# Side-chain replacements in a minibinder for a bacterial NIPSNAP domain

A protein surface that mixes greasy side chains, charged groups and exposed backbone poses a chemical problem: a partner must cover the hydrocarbon without stranding a charge or a hydrogen-bonding group. Here the surface belongs to a bacterial NIPSNAP domain-containing protein, and the partner is a 63-residue minibinder.

Target sequence: MKYLLLTLITFSFMSFSQEEEPSRELADGVIELTTVKVKTNFLGEYLDGIEKTWVAAAKIQEELGIISGYNVYVGNDGSTVYLAMTYPSWANKGPWSEEQIAAFQEKYRATISEDDGTALSQGYEDIREIVSVELITRLVFN

Starting binder: MSKYVKTEIKKDDDYLTILFLDENGKVRIRIYLPRNTGIDSAEVEGNIITLYKDGKPVMPIFV

Here is the predicted structure of the unmutated complex.
Amino acid sequence: MKYLLLTLITFSFMSFSQEEEPSRELADGVIELTTVKVKTNFLGEYLDGIEKTWVAAAKIQEELGIISGYNVYVGNDGSTVYLAMTYPSWANKGPWSEEQIAAFQEKYRATISEDDGTALSQGYEDIREIVSVELITRLVFN
Amino acid sequence: MSKYVKTEIKKDDDYLTILFLDENGKVRIRIYLPRNTGIDSAEVEGNIITLYKDGKPVMPIFV
Repeated sequence: MKYLLLTLITFSFMSFSQEEEPSRELADGVIELTTVKVKTNFLGEYLDGIEKTWVAAAKIQEELGIISGYNVYVGNDGSTVYLAMTYPSWANKGPWSEEQIAAFQEKYRATISEDDGTALSQGYEDIREIVSVELITRLVFN
Repeated sequence: MSKYVKTEIKKDDDYLTILFLDENGKVRIRIYLPRNTGIDSAEVEGNIITLYKDGKPVMPIFV
């Protein structure tokens, strides 16, 4: 009788210490997702432009280890573009150190002058609308 | 020559929303952030949006 009760109490302690895996969880990292609507017949011009701006900036951030990758998606409607930068952690998204800011700016300005980058981005305003910029996290189902 | 003349920051139940408006009051850029990021201002310069917290630049967004 006494030993049986003691055994049950011990079994209960072991049960309480067992961790349960949640049914779903947020993965590490964050994606900066930009949704762009491009004016009819301007998709090619827009994509040519962002190669020198958004894509160039993404390549530099990847070189500096700030992002782990980037992707550009074209919607099947022929007018929607999704721009995605993948940050391995929230810390990578920011705040950036003064050293990171300076390193990025030096490398980016070596690829395109401030005036040329401004002219391209001003031209974008005639051919596209930024629908949203969102910070999103991958949800993992276990 | 920037087309954006005004920045608005709104806090909803779930989001912090940053809007860049042109001279006609049309929203040209809309950014959704987690509500508790602490971002209190934003500026666009060329293809880079800089987000600020307490007067310090903390996050770039490339457009």

All structures and outcomes here are computed, and no affinity is measured. Each variant is built from the best design so far, the incumbent, and compared with it. The starting binder is the first incumbent, though it has no reliably modelled position on the target.

## p.Tyr32Phe, p.Val58Asn and p.Pro60Phe

Here's what these replacements do to the binder: they greatly raise its predicted affinity. The variant becomes the incumbent.

A defined complex emerges. Phe32, in the binder's third strand, rests against target Ser132 and Glu134 and hydrogen-bonds backbone to backbone with Val133. In the sixth strand, Asn58 only grazes the target, while Phe60 lies against target Trp96 and Ile101 and makes a backbone hydrogen bond to Lys93. Replacing proline frees a backbone NH and adds a ring suited to hydrophobic neighbours. That may help, but no replacement is tested alone.

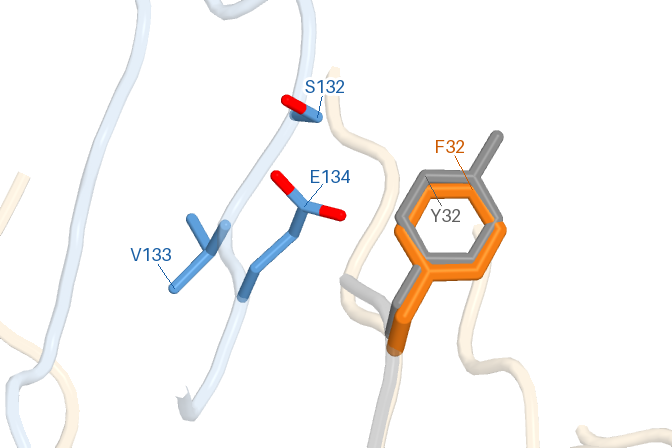
The p.Tyr32Phe site beside target Ser132, Val133 and Glu134, with the old side chain gray, the new one orange and target residues blue. Only one of the repeated predictions is pictured each time, with dashes for its possible hydrogen bonds; the text follows the consensus of the predictions, so the two can differ.

## p.Leu33Phe

When you put p.Leu33Phe into the binder, predicted affinity falls.

Binder Leu33 lies against target Leu135. Phenylalanine keeps that contact and reaches Trp90, and its neighbours gain contacts too. However, binder Arg30 loses its salt bridge to target Glu129, and binder Arg28 its hydrogen bond to the backbone of target Glu125. The larger ring may shift the third strand, improving one end at the other's expense.

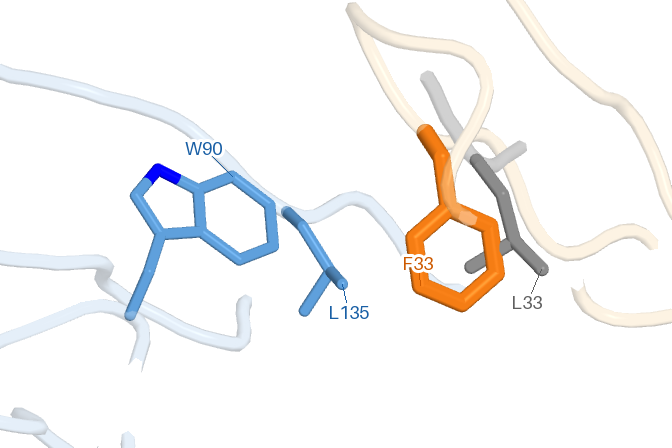
The p.Leu33Phe site with target Trp90 and Leu135.

## p.Arg28Lys, p.Arg30Tyr and p.Phe32Tyr

Predicted binding after these replacements is sharply reduced.

The third strand keeps its backbone pairing with target Val133, and binder Tyr32 retains the old ring's contacts. But binder Lys28 drops the hydrogen bond to target Glu125, and uncharged Tyr30 cannot form a salt bridge with target Glu129. Losing the arginines beside an acidic surface is a plausible, unisolated cause.

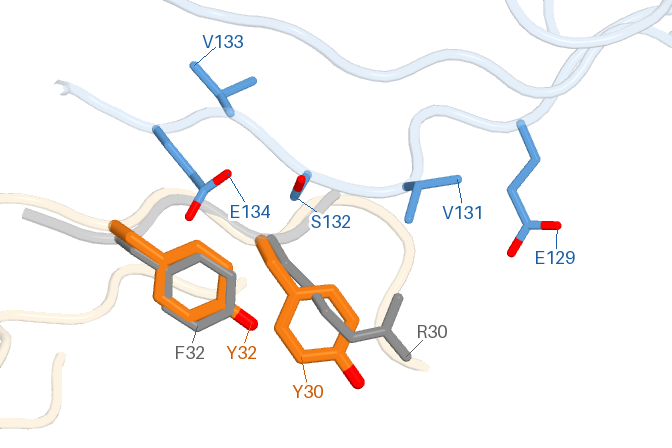
The p.Phe32Tyr and p.Arg30Tyr sites with target Glu129 and Val131 through Glu134.

## p.Phe62Pro

The binder bearing p.Phe62Pro falls far below the incumbent in predicted binding.

Phe62, in the binder's sixth strand, nestles among target Ala57, Gln61, Met85, Trp96 and Phe104, with backbone hydrogen bonds to Glu32 and Trp54. With proline, the complex can no longer be modelled reliably. Proline lacks both the aromatic ring and the backbone NH, and either loss could matter.

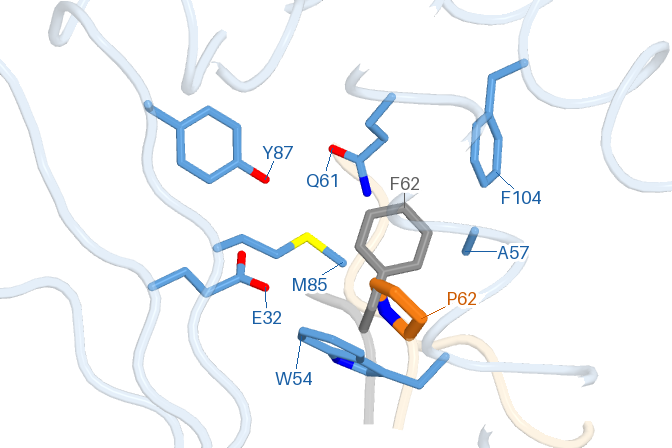
The p.Phe62Pro site with target residues including Trp54, Ala57, Met85 and Phe104.

## p.Phe32Met, p.Glu45Leu and p.Phe62Ile

Together, these replacements lower predicted affinity.

Binder Met32 keeps the backbone pairing but loses the ring's contacts with target Ser132 and Glu134. Leu45, in the binder's fourth strand, removes a negative charge near target Glu114 but scarcely meets it. Binder Ile62 touches target Trp54, Ala57 and Met85, yet no longer reaches Trp96 or Phe104. The binder's Arg30 salt bridge also goes. These losses apparently outweigh any relief from charge repulsion.

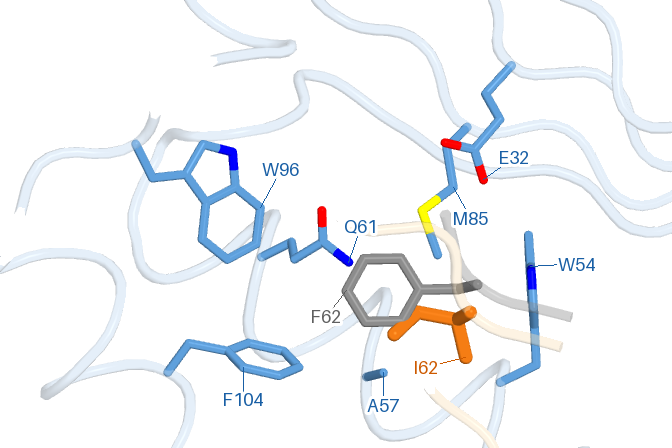
The p.Phe62Ile site with target residues including Trp54, Ala57, Met85, Trp96 and Phe104.

## p.Met1Phe, p.Ile29Leu and p.Ile48Tyr

With these replacements in the binder, predicted affinity falls steeply.

In the incumbent, terminal Met1 touches target Gln122, Ile29 in the third strand meets target Ile130, and Ile48 in the fifth brushes target Phe104 and Tyr108. The variant has no dependable placement. Isoleucine's branched shape favors strands, so replacing it might disturb the binder's sheet, but the cause is unresolved.

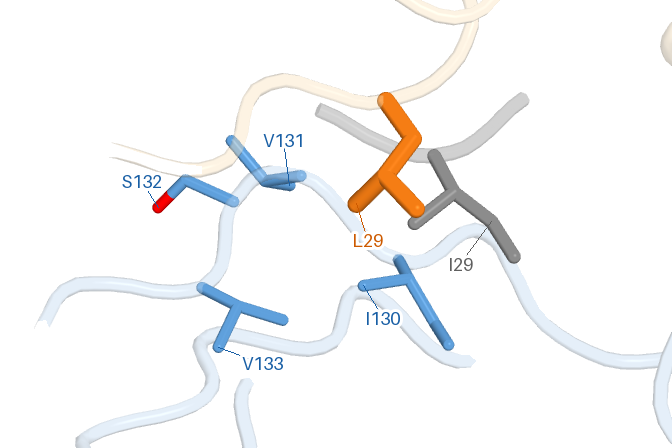
The p.Ile29Leu site with target Ile130 through Val133.

## p.Tyr4Glu

Predicted binding after p.Tyr4Glu is reduced.

Tyr4, in the binder's N-terminal loop, leans against target Glu125 and hydrogen-bonds to it. Glutamate makes no lasting contact. Binder Lys3 also loses its hold on target Glu125 and Asp126, and the Arg30 salt bridge disappears. The new negative charge is probably unwelcome beside this acidic patch.

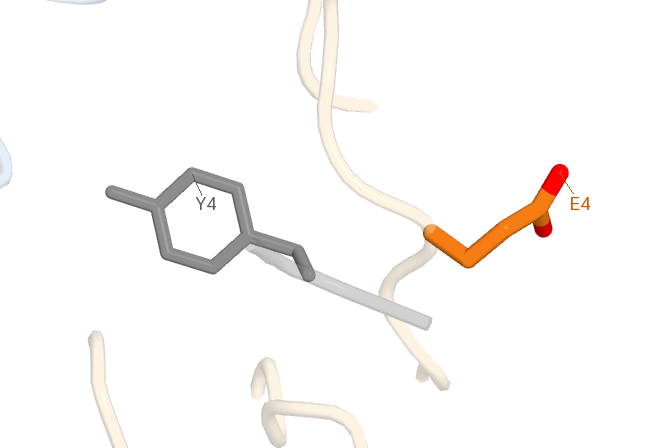
The p.Tyr4Glu site, with the old binder laid onto the new pose and no target residue close enough to draw.

## p.Ile31Gln, p.Asn47Gln and p.Val63Ala

The binder bearing these replacements is predicted to underperform the incumbent by a wide margin.

Binder Ile31 and terminal Val63 cover target Val133 and Ile130, respectively. Asn47, in a binder loop, hydrogen-bonds to target Tyr108 and, through backbone, to Ser121. The variant cannot be placed with confidence. It makes one hydrophobic side chain polar, shrinks another and lengthens the loop's amide, any of which could spoil the fit.

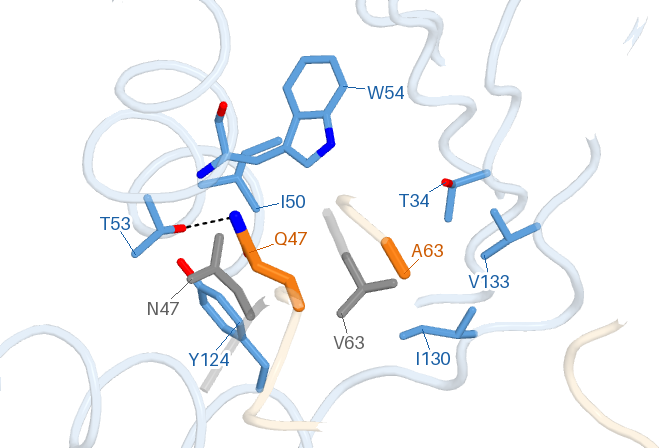
The p.Asn47Gln and p.Val63Ala sites with target residues including Thr53, Trp54, Tyr124 and Ile130.

## p.Ile31Ala, p.Pro34Val and p.Asn58Phe

Here's what this trio does: it greatly lowers predicted affinity.

Binder Ala31 hardly reaches target Val133, which isoleucine covers. Val34 gives up the proline's contact with target Trp90, although binder Arg35 now meets that ring. Binder Phe58 gains contact with target Pro95, but the Arg30 salt bridge is lost. Weaker packing along the third strand may outweigh the gains.

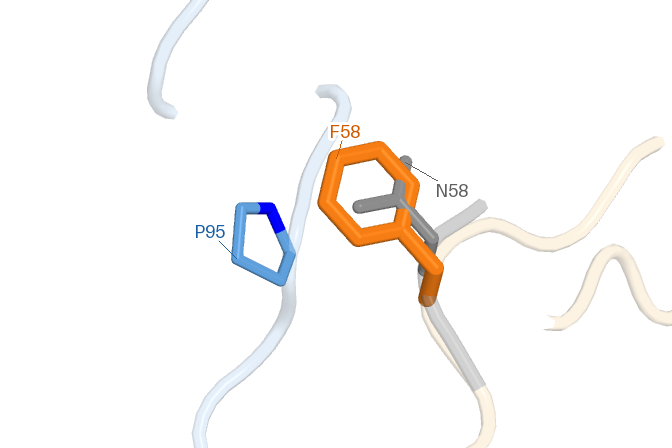
The p.Asn58Phe site with target Pro95.

## p.Ile61Lys

When you put p.Ile61Lys into the binder, predicted affinity drops sharply.

Ile61, in the binder's sixth strand, fits against target Glu32 and Val133. Lysine might seem a good partner for that glutamate, yet no credible complex forms in the model. The position probably needs a compact hydrophobic group, since burying a charge means stripping away its water.

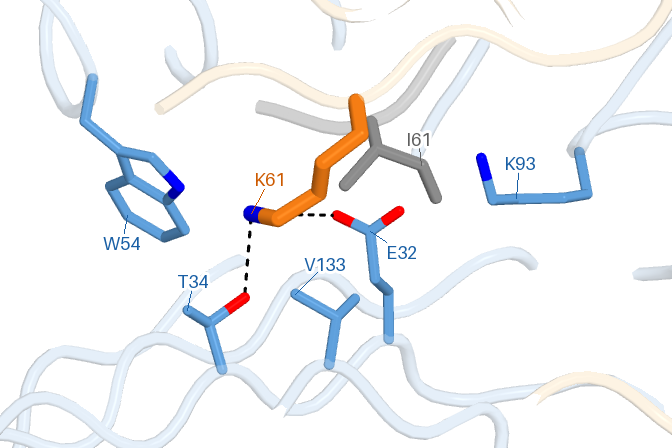
The p.Ile61Lys site with target residues including Glu32, Trp54, Lys93 and Val133.

## p.Glu45Lys

Predicted binding after p.Glu45Lys is improved, and this variant becomes the incumbent.

Binder Glu45 sits near target Glu114, so like charges face each other. Lysine turns that repulsion into a salt bridge, the likely source of the gain. Binder Asn47 also picks up target Thr53, and binder Val63 a backbone hydrogen bond to target Tyr124. The improvement comes despite lost hydrogen bonds from binder Tyr4 to target Glu125 and binder Phe62 to target Glu32.

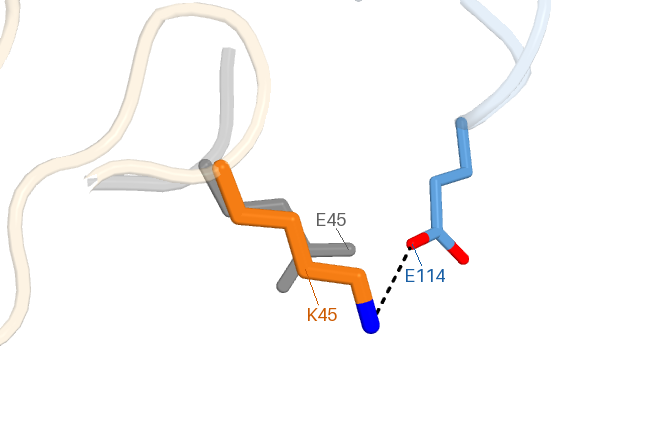
The p.Glu45Lys site with target Glu114.

## p.Asp14Asn, p.Leu16Ile and p.Phe32Tyr

The binder bearing these replacements outperforms the incumbent in predicted binding and takes its place.

Binder positions 14, in a loop, and 16, in the second strand, make no persistent target contact before or after. Binder Tyr32 restores the starting residue, keeping target Ser132 and Val133 but losing Glu134. Elsewhere, binder Pro34 gains target Leu135, and binder Asn58 pairs its backbone with target Trp96. These contacts do not reveal which replacement helps.

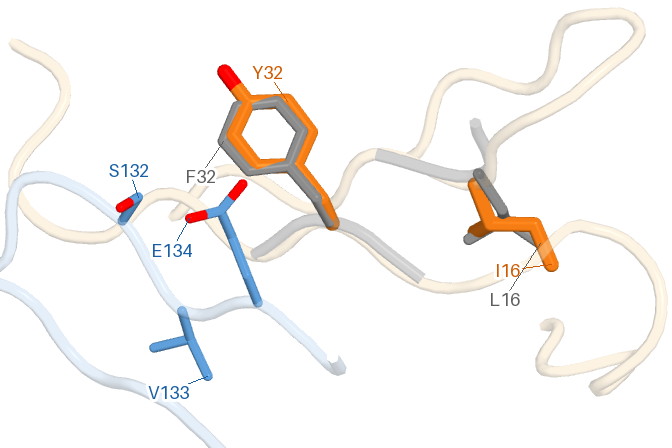
The p.Phe32Tyr and p.Leu16Ile sites with target Ser132, Val133 and Glu134.

## p.Ile9Val

This replacement leaves predicted affinity essentially unchanged, so the incumbent stays.

Neither residue at position 9, in the binder's first strand, engages the target. Valine is smaller but keeps the branching that suits a strand.

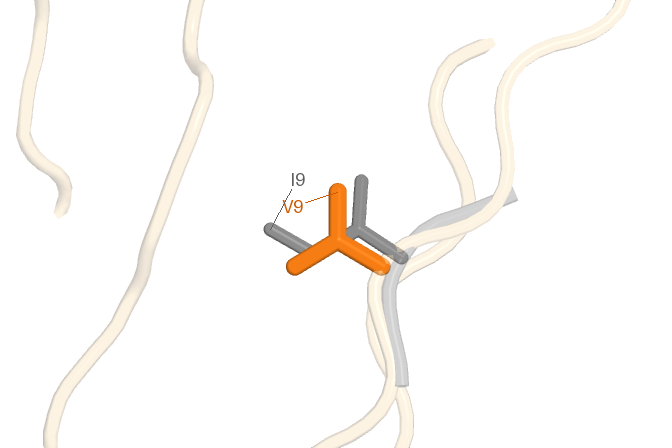
The p.Ile9Val site, with no target residue close enough to draw.

## p.Met1Ser, p.Val5Pro and p.Ile9Val

With this set in the binder, predicted affinity falls.

Binder Ser1 loses the backbone hydrogen bond to target Gln122, while positions 5 and 9 remain off the interface. Binder Arg28 gains a salt bridge to target Glu125 but loses its backbone pairing with Ile130, and binder Tyr4 lets go of target Arg128. Proline may distort the first strand and displace nearby contacts.

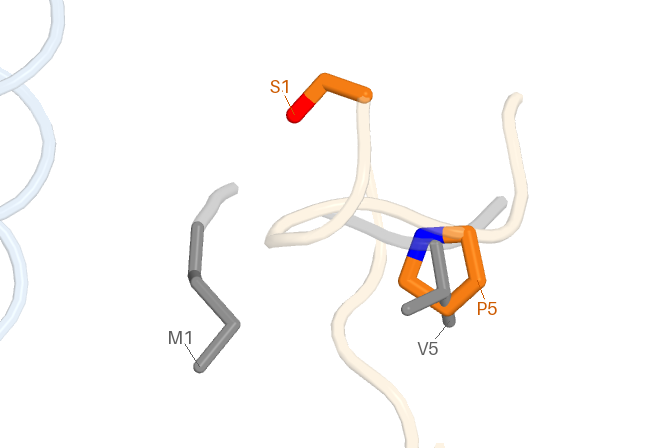
The p.Met1Ser and p.Val5Pro sites, with the old binder laid onto the new pose and no target residue close enough to draw.

## p.Ile29Ala, p.Ile61Leu and p.Phe62Leu

Predicted binding after these replacements is greatly reduced.

In the incumbent, Ile29 meets target Ile130, Ile61 meets target Glu32 and Val133, and Phe62 meets target Ala57 and Phe104. The variant has no trustworthy bound arrangement. All the new side chains are nonpolar, which suggests that size and shape matter as well as hydrophobicity.

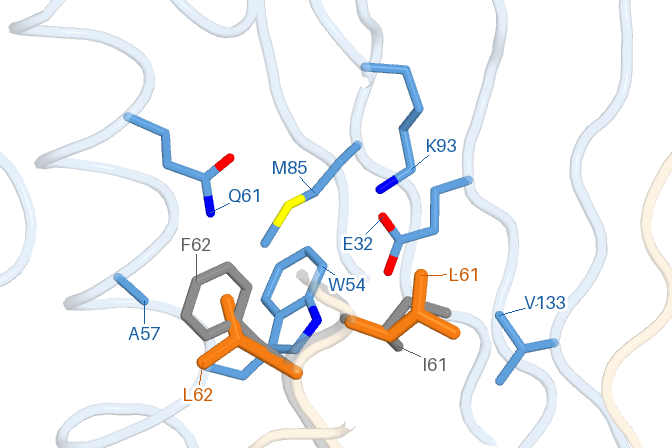
The p.Phe62Leu and p.Ile61Leu sites with target residues including Glu32, Trp54, Ala57 and Val133.

## p.Met1Ser

The binder bearing p.Met1Ser is predicted to perform like the incumbent, which is retained.

Serine only skims target Gln122 and Glu125, so the binder's terminal hydrogen bond seems dispensable. Since p.Ile9Val is also neutral alone, the earlier loss with both probably reflects p.Val5Pro or the combination.

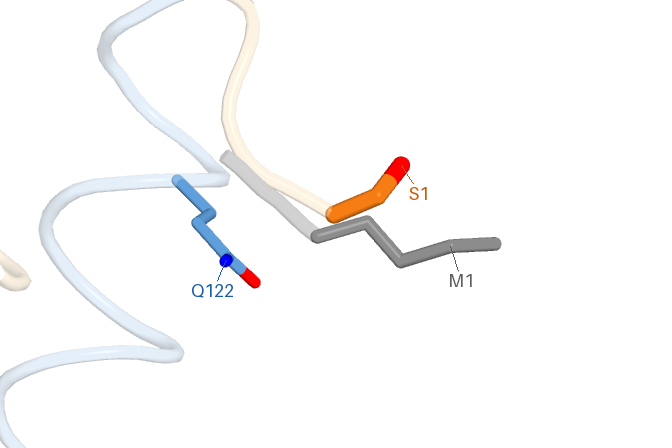
The p.Met1Ser site with target Gln122.

## p.Asp12Glu

Here's what p.Asp12Glu does: it keeps predicted affinity about level, and is not adopted.

This binder loop position stays clear of the target with either residue, and the longer side chain carries the same charge.

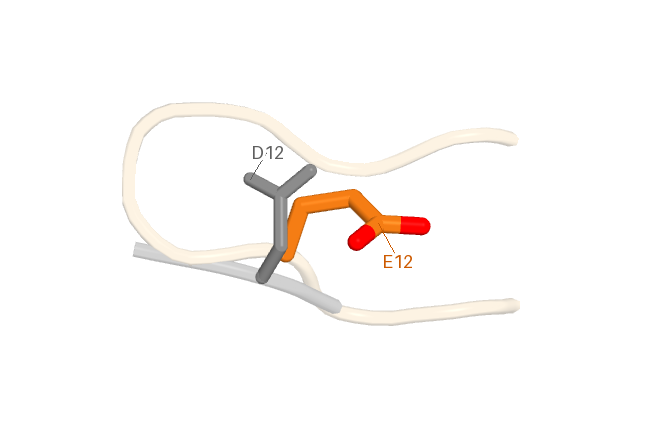
The p.Asp12Glu site, with no target residue close enough to draw.

## p.Ile49Val

When you put p.Ile49Val into the binder, predicted affinity holds, and the incumbent remains.

Neither side chain in this fifth-strand position has a stable target contact. Binder Asn47 loses its backbone hydrogen bond to target Ser121, at no evident cost.

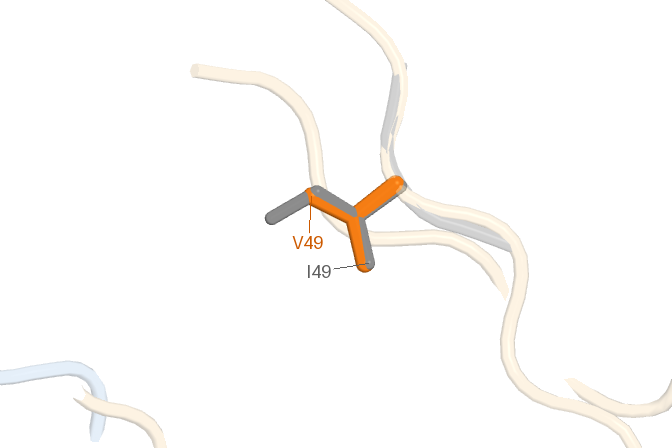
The p.Ile49Val site, with no target residue close enough to draw.

## p.Asp22Asn

Predicted binding after p.Asp22Asn is about the same, so the incumbent stands.

The replacement neutralizes a binder loop residue outside the interface. Binder Arg28 gains a salt bridge to target Glu125, while binder Asn47 and Val63 lose backbone hydrogen bonds to target Ser121 and Tyr124. These shifts may cancel.

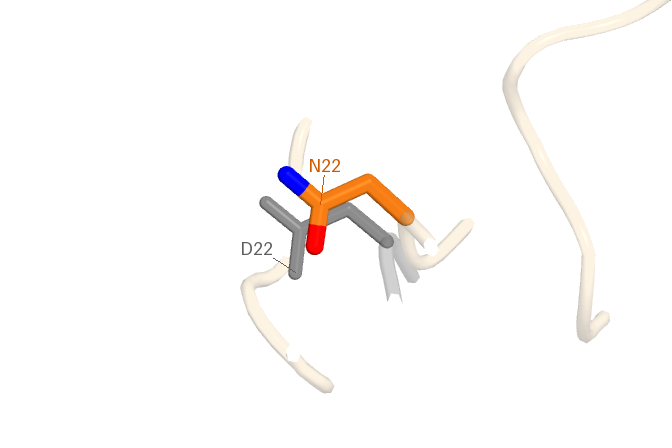
The p.Asp22Asn site, with no target residue close enough to draw.

## The resulting binder

The best design carries p.Asp14Asn, p.Leu16Ile, p.Glu45Lys, p.Val58Asn and p.Pro60Phe, with position 32 back at tyrosine. Its interface is confidently modelled, and its predicted binding far exceeds the starting binder's.

Final binder: MSKYVKTEIKKDDNYITILFLDENGKVRIRIYLPRNTGIDSAEVKGNIITLYKDGKPNMFIFV

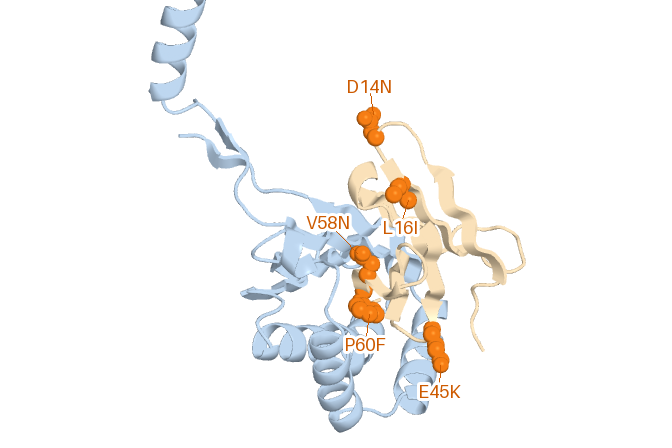
The whole final complex, with the target pale blue, the binder pale orange and side chains that differ from the start as orange spheres.

## What this target wants

The predictions favor a binder strand, residues 28 to 34, paired with the backbone of target Ile130 and Val133. Along it, binder Ile29, Ile31 and Leu33 cover target Ile130, Val133 and Leu135, and position 32 accepts phenylalanine or tyrosine. A second strand supplies aromatic rings at binder positions 60 and 62, facing target Trp96, Ile101 and Phe104, with isoleucine between them. Many of these preferences rest on grouped replacements.

Around this core, the predictions favor partners for the target's acids: binder Lys45 for Glu114, and binder Lys3, Tyr4 and Arg28 near Glu125 and Asp126. Binder Arg30 also seems worth keeping, though in the final model it bonds to target backbone instead of Glu129.

They disfavor glutamate at binder positions 4 and 45, phenylalanine at 33, lysine at 61 and proline at 62, and probably proline at 5. Conservative replacements at 9, 12, 22 and 49, away from the interface, make little predicted difference.